Target, the PRD domain of the GlcA/glcB genes antiterminator from Staphylococcus carnosus: EVRLTNEIINKSILIMEHDLKYKIDTNSIQYQRFIRHIQFLIRRLQKGEIIQVNDEFGNMLKAHYPLCYNIAVKIIKMMQQHLDVEVYEAELIYLTLHINHFTQQNEKN

Starting binder, a nanobody (VHH) of 121 residues: QVQLVESGGGLVQAGGSLRLSCAASGFIDNIYIMGWYRQAPGKQRELVAAILKGGETGYADFVKGRFTISRGNAKNTVYLQMNSLSVEDTAVYYCATLSRDLEEDTLKEYWGQGTQVTVSS

Modelled complex:
Amino acid sequence: EVRLTNEIINKSILIMEHDLKYKIDTNSIQYQRFIRHIQFLIRRLQKGEIIQVNDEFGNMLKAHYPLCYNIAVKIIKMMQQHLDVEVYEAELIYLTLHINHFTQQNEKN
Amino acid sequence: QVQLVESGGGLVQAGGSLRLSCAASGFIDNIYIMGWYRQAPGKQRELVAAILKGGETGYADFVKGRFTISRGNAKNTVYLQMNSLSVEDTAVYYCATLSRDLEEDTLKEYWGQGTQVTVSS
């Protein structure tokens, strides 16, 4: 369980580094927030808990952050292979926002 | 806790204009989207316009260029400029946000109490 979570985290970082084309600073606060997000996401999926985002807001975010959304899809597909769970669109949207925040060096959190 | 305060609603003649405003309190850096929905009697609530944290905007098809969403100098405030109003625009208009809820570490939608817009012929 801890080993599986760490494997998911490590693979997520590799996906992000490949698609974002830069090396992630594992000492940063943004890295720690991302790791915590992945841990909570895994826990929600295993408990069957669902977050919700209305379709209109979700579609708008997908259209405006396509790179971050595509990274989120790759990460979720990898997670589903390890966890054998259903993942709903709202988790993709939330992960997209987290990845976008990770990439925004000049904006306030 | 997150609170949204709408203002600017009222009675206007067809063809006229109104400007709605929405101010958020308790939101600092965790608001991803701010926007406007409306609900006419007997109808479901529908998106009117939204603006992303990065400034990108989106509009429902029925807006047809008549409304403009914008952000004020205070980043927690949004406006809806409504021009060329018709009777079909009569509704309660609600401000809404999509925000990170730090207490539960989830996404949450927050809603204002609504402001009435009435367009007379």

The site was mostly helical. Target Val53, Phe57, Met60, Leu61, Tyr94 and Leu97 offered a largely nonpolar surface, with polar Asn54 alongside, while target Arg33, Arg36, His37, Phe40 and Arg44 formed a basic stretch near the binder's CDR3. Residues are numbered sequentially along each chain, not by an antibody scheme.

All structures and outcomes here were computed predictions, with nothing measured in the lab. Each design was compared with the reference, meaning the best design up to that point.

## Design 1: position 99

Binder Ser99, in CDR3, had no steady target contact. When Ser99 to Thr was introduced, predicted binding held steady. Threonine found no lasting partner either, and the starting binder remained the reference.

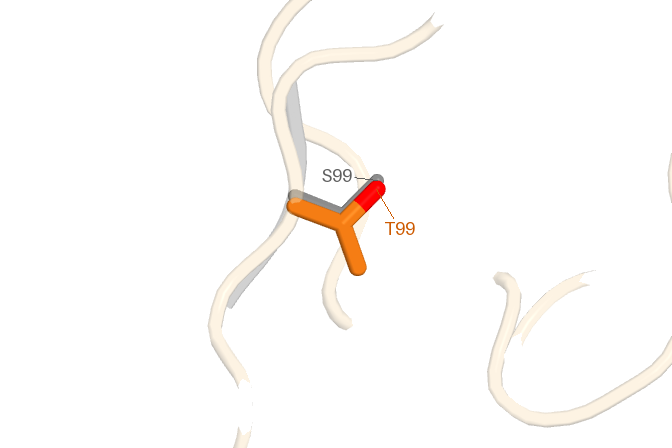
Ser99 to Thr, with the old side chain gray and the new one orange; target residues, blue in the close-ups, are too distant to appear here. Throughout, dashed lines are the polar contacts of just the one model drawn; the description keeps to bonds found in a majority of the models.

## Design 2: positions 105 and 107

In CDR3, Asp105 touched target Phe40 and hydrogen-bonded to target Tyr94 and, through its backbone, Arg44. Binder Leu107 lay against target Val53, Tyr94 and Leu97. Applied to the reference, Asp105 to Ile with Leu107 to Trp strongly disfavored predicted binding. No reliable pose emerged, so contacts could not explain the loss.

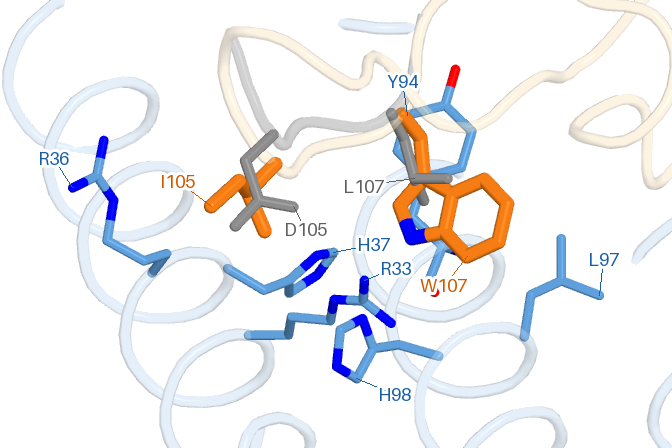
Asp105 to Ile and Leu107 to Trp, with the old binder overlaid on the new pose, near target His37, Tyr94 and Leu97.

## Design 3: position 105

Asp105 to Trp replaced the acid beside target Phe40 and Tyr94 with a large aromatic. This variant was a stronger predicted binder and became the reference. The tryptophan rested against target Arg33, Arg36 and Phe40 and kept the backbone bond to Arg44. The added packing may have outweighed the lost bonds from binder residues 100 and 105 to target Tyr94.

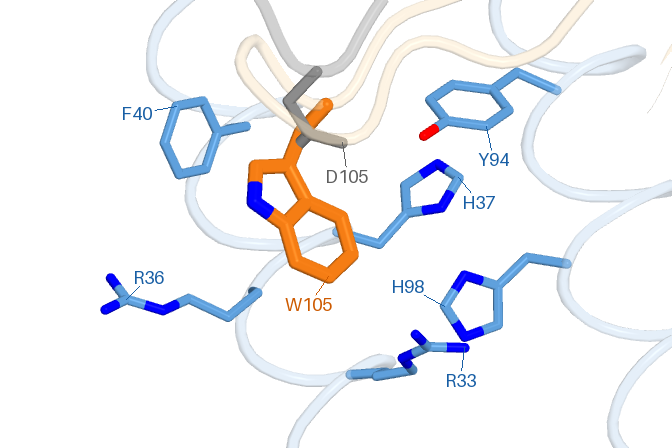
Asp105 to Trp, near target Arg33, Arg36 and Phe40.

## Design 4: position 33

Binder Ile33, in CDR1, touched target Phe57 and Met60. With Ile33 to Leu, modelled binding loosened. Leucine kept target Phe57 but traded Met60 for Leu61, and binder Tyr37 lost its hydrogen bond to target Glu56. Since these isomers are similarly hydrophobic, shape probably mattered.

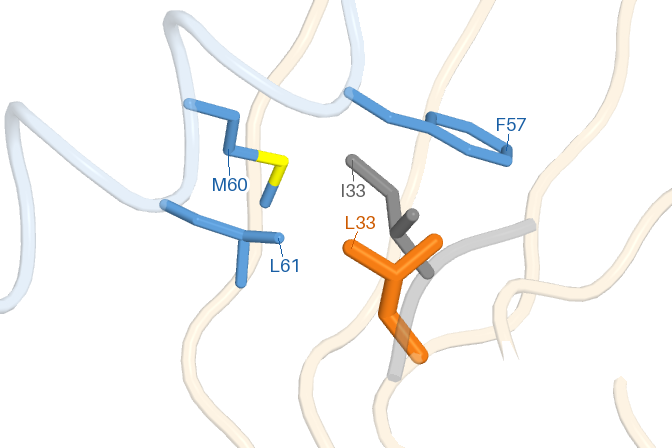
Ile33 to Leu, near target Phe57, Met60 and Leu61.

## Design 5: position 33

Ile33 to Phe put a ring at the same contact with target Phe57 and Met60. It heavily disfavored predicted binding. The ring reached only target Phe57, and binder framework residue Tyr37 lost its hydrogen bonds to target Asn54 and Glu56 and its contact with Phe57. The extra bulk likely disturbed the neighboring fit.

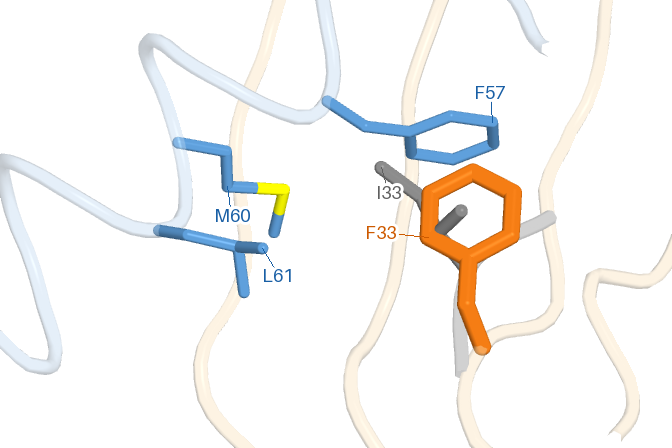
Ile33 to Phe, near target Phe57, Met60 and Leu61.

## Design 6: position 105

Binder Trp105 lay against target Arg33, Arg36 and Phe40. The Trp105 to Met variant was about level with the reference in predicted binding and was not kept. Methionine covered target Arg36, His37 and Phe40 and retained the backbone bond, suggesting that a ring was unnecessary.

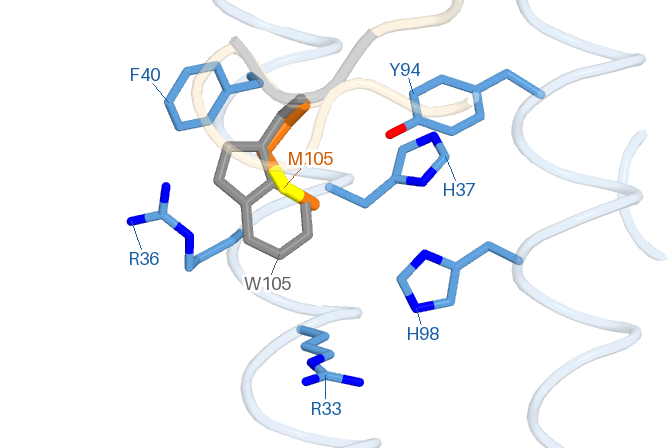
Trp105 to Met, near target Arg36, His37 and Phe40.

## Design 7: positions 100 and 102

In CDR3, Arg100 sat near the like charge of target Arg33, and Leu102 had no steady contact. When Arg100 to Glu and Leu102 to Glu were introduced, predicted binding tightened, and both were carried forward. Each glutamate formed a salt bridge with target Arg33, and Glu100 also hydrogen-bonded to target Tyr94 and His98. Turning repulsion into attraction probably helped, although neither mutation was tested alone.

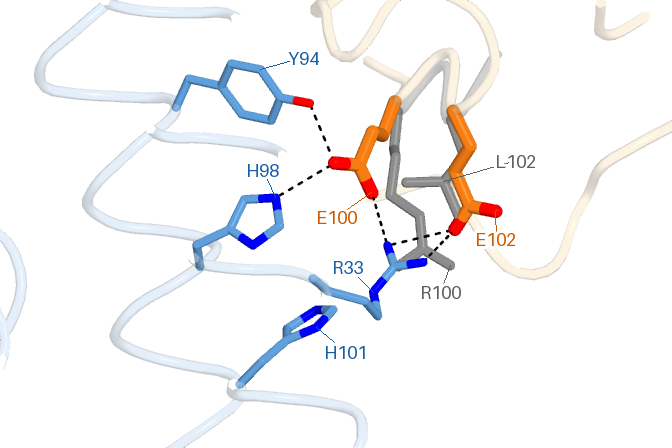
Arg100 to Glu and Leu102 to Glu, near target Arg33, Tyr94 and His98.

## Design 8: positions 104 and 107

Binder Glu104 only grazed target Phe40 and Arg44, while Leu107 contacted target Val53, Tyr94 and Leu97. Together, Glu104 to Phe and Leu107 to Met disfavored computed binding. Phenylalanine stayed peripheral, methionine missed target Leu97, and binder Glu100 lost its salt bridge. Either poorer packing or reduced negative charge could have been responsible.

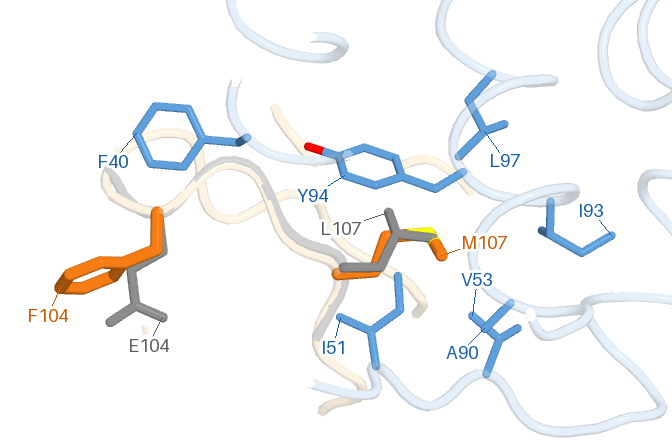
Glu104 to Phe and Leu107 to Met, near target Phe40, Val53, Tyr94 and Leu97.

## Design 9: position 105

Binder Trp105 now touched target Arg33, Arg36, His37, Phe40 and His98. The Trp105 to Asp variant, restoring the starting residue, was a stronger predicted binder and became the reference. Aspartate formed a salt bridge with target Arg44 and hydrogen bonds to target His37 and Tyr94. The backbones of binder Glu102 and Glu103 also gained bonds to target Arg36. The preference seen in design 3 had reversed, perhaps because the mutations at 100 and 102 changed how the loop sat.

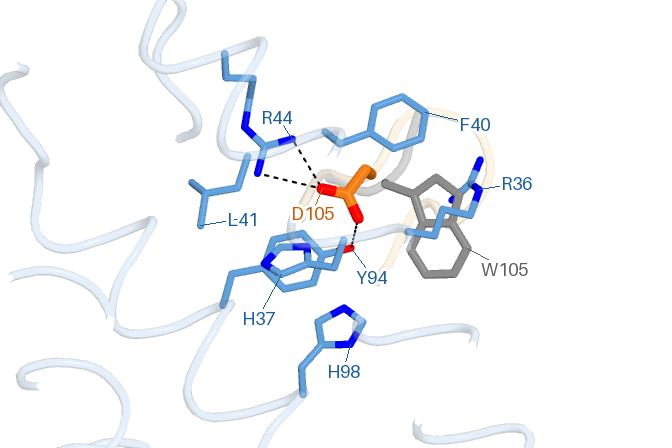
Trp105 to Asp, near target His37, Phe40, Arg44 and Tyr94.

## Design 10: positions 100 and 105

Binder Glu100 bonded to target Tyr94, and Asp105 to target His37, Arg44 and Tyr94. With Glu100 to His and Asp105 to Asn, predicted binding became far looser. Both new residues still bonded to target Tyr94, but the salt bridge to target Arg44 and the loop's backbone bonds to target Arg36 disappeared. Removing two acids beside a basic surface was a plausible cause, with each one's share unknown.

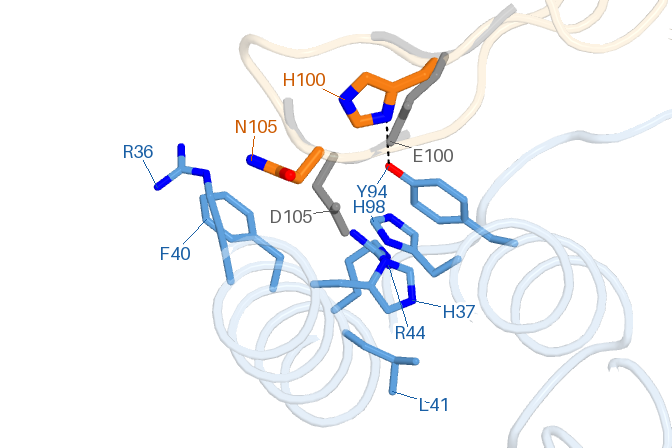
Glu100 to His and Asp105 to Asn, near target Arg36, Arg44 and Tyr94.

## Design 11: position 32

Binder Tyr32, in CDR1, touched target Leu97 and hydrogen-bonded to target His101. Tyr32 to Leu was neutral for predicted binding and was not kept. Leucine only brushed target Leu97, so the tyrosine's contacts appeared dispensable.

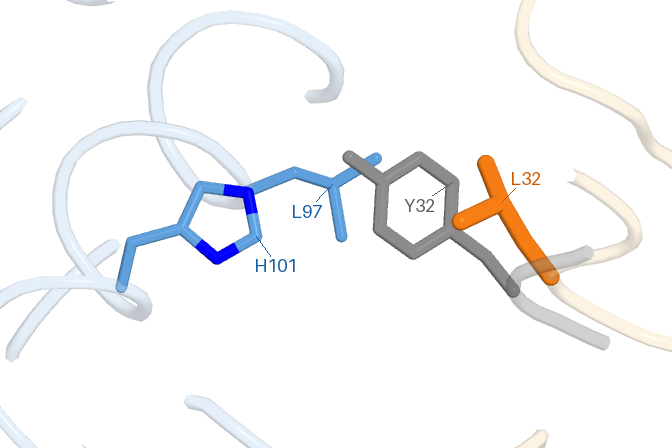
Tyr32 to Leu, near target Leu97 and His101.

## Design 12: position 107

Binder Leu107 sat among target Val53, Tyr94 and Leu97. The Leu107 to Phe variant was a much weaker predicted binder. The ring kept the first two contacts but met target Ile93 instead of Leu97, and binder Glu103 lost its backbone bond to target Arg36. The larger side chain may have shifted the loop.

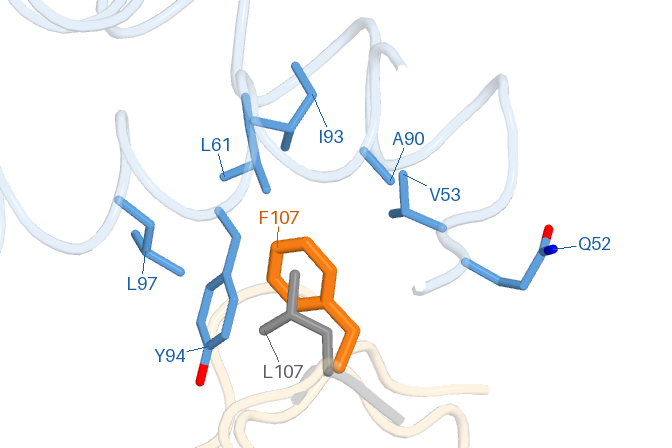
Leu107 to Phe, near target Val53, Ile93, Tyr94 and Leu97.

## Design 13: position 109

Binder Glu109, in CDR3, hydrogen-bonded to the backbone and side chain of target Asn54. After Glu109 to Asn, modelled binding stayed about the same, and the reference stood. The shorter residue merely skimmed target Asn54 and its neighbors, suggesting that those bonds added little net benefit.

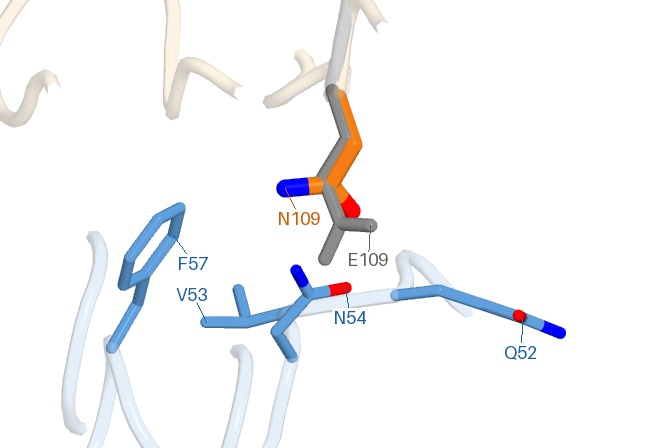
Glu109 to Asn, near target Gln52, Val53, Asn54 and Phe57.

## Design 14: position 107

Leu107 to Gln placed an amide where leucine had met target Val53, Tyr94 and Leu97. It sharply disfavored predicted binding. The complex could not be modelled with confidence, leaving no contacts to interpret, though burying a polar group on this surface would probably be costly.

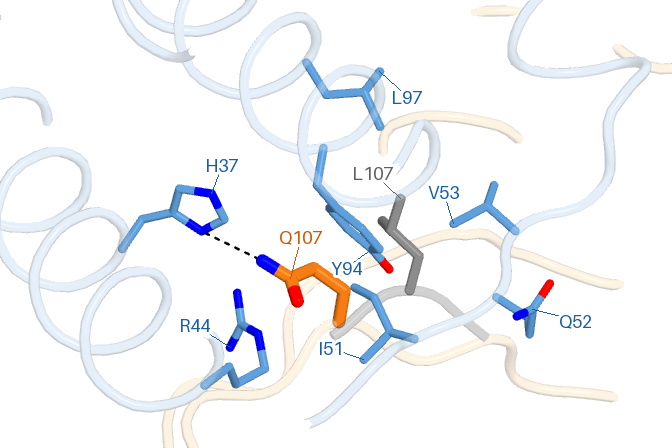
Leu107 to Gln, with target Val53, Tyr94 and Leu97.

## Design 15: position 57

Binder Thr57, in CDR2, made glancing contact with target Met60 and His64. The Thr57 to Asp variant was predicted to bind much like the reference and was not kept. Aspartate remained equally marginal, which likely explained why its charge was tolerated.

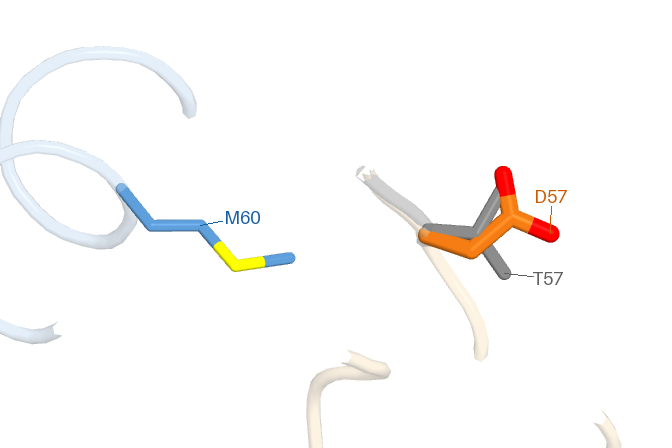
Thr57 to Asp, near target Met60.

## Design 16: position 105

Binder Asp105 held a salt bridge to target Arg44 and hydrogen bonds to target His37 and Tyr94. When Asp105 to Met was introduced, predicted binding was steady, and aspartate stayed in the reference. Methionine lay against target Arg36, His37 and Phe40 and preserved the backbone bond to Arg44. Packing apparently could substitute for the polar contacts.

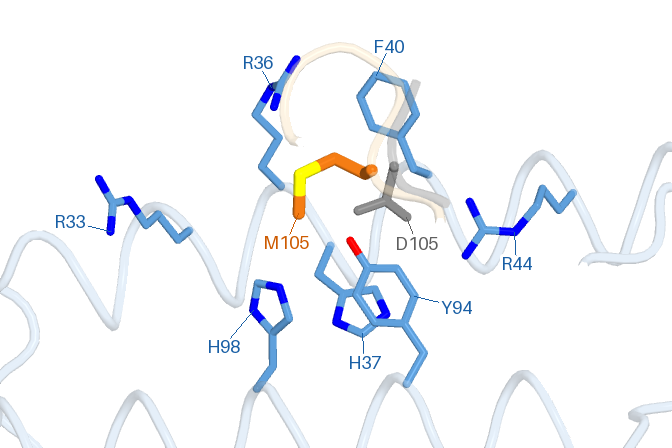
Asp105 to Met, near target Arg36, His37, Phe40 and Arg44.

## Design 17: position 96

Binder Ala96, at the start of CDR3, touched target Phe57. Applied to the reference, Ala96 to Ile was neutral in the prediction and was not adopted. Isoleucine met the same partner, so there seemed to be room for more bulk but no reward for it.

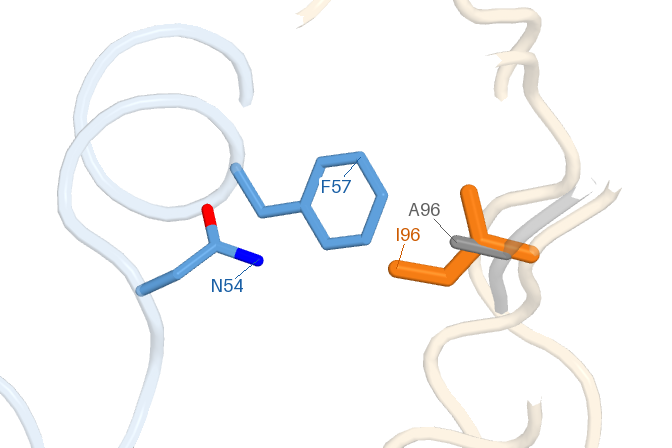
Ala96 to Ile, near target Asn54 and Phe57.

## Design 18: positions 105 and 109

Binder Asp105 engaged target His37, Phe40, Arg44 and Tyr94, while Glu109 engaged target Asn54. The variant combining Asp105 to Thr and Glu109 to Ser was a weaker predicted binder. Threonine bonded to target Arg36 but lost the salt bridge and the contacts with target His37 and Tyr94. Serine kept one bond to target Asn54. Threonine may have offered neither aspartate's charge nor methionine's reach, but the two mutations were not separated.

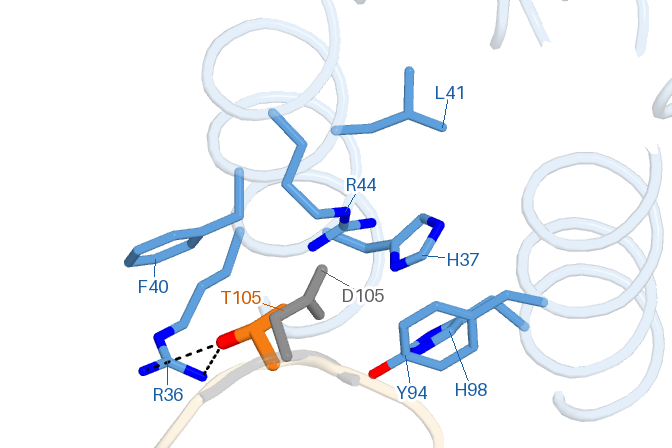
Asp105 to Thr, near target Arg36, Phe40 and Arg44.

## Design 19: position 56

The binder's own Glu56, in CDR2, rested against target His64. With Glu56 to Ser, computed binding was essentially unchanged, and the reference stood. Serine hydrogen-bonded to the same histidine. The CDR3 backbone bonds to target Arg36 vanished without evident cost.

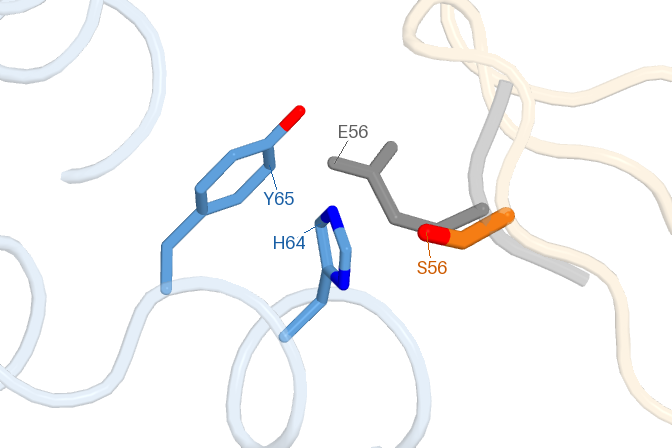
Binder Glu56 to Ser, near target His64 and Tyr65.

## Final design

The best overall was design 9, which was predicted to bind far better than the start and differed from it only by Arg100 to Glu and Leu102 to Glu.

Final sequence: QVQLVESGGGLVQAGGSLRLSCAASGFIDNIYIMGWYRQAPGKQRELVAAILKGGETGYADFVKGRFTISRGNAKNTVYLQMNSLSVEDTAVYYCATLSEDEEEDTLKEYWGQGTQVTVSS

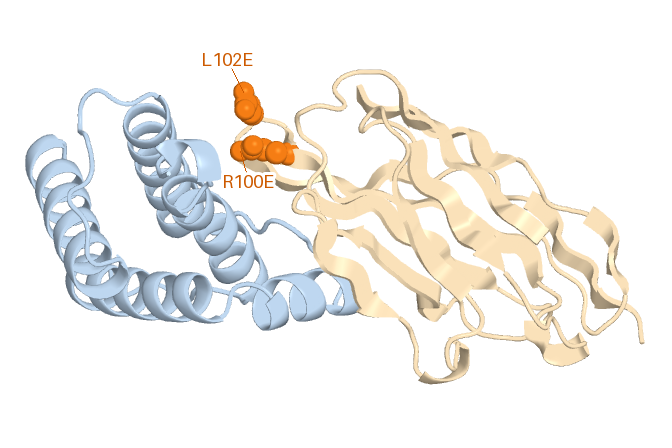
The final complex, with the target pale blue, the binder pale orange and the mutated side chains, Glu100 and Glu102, as orange spheres.

## What the target wants

The predictions favored closely fitting aliphatic side chains on the nonpolar surface: binder Leu107 against target Val53, Tyr94 and Leu97, and binder Ile33 against target Phe57 and Leu61. Phenylalanine at either position, glutamine at 107 and even leucine at 33 were changes to avoid. Binder Tyr37, Leu52 and Leu98 also lined this surface but were never varied.

Beside the target's arginines, the predictions favored an acidic CDR3 with glutamate at both 100 and 102. Their salt bridges to target Arg33 were absent from the final model, so overall charge may have mattered more than any one pair. In that setting, binder position 105 did best with aspartate or methionine, each touching target His37 and Phe40 and making a backbone bond to Arg44.

Binder positions 32, 56, 57, 96, 99 and 109 each tolerated a single substitution without predicted gain. By contrast, both designs that removed two CDR3 acids at once lost predicted binding, so the models favored keeping that loop negative.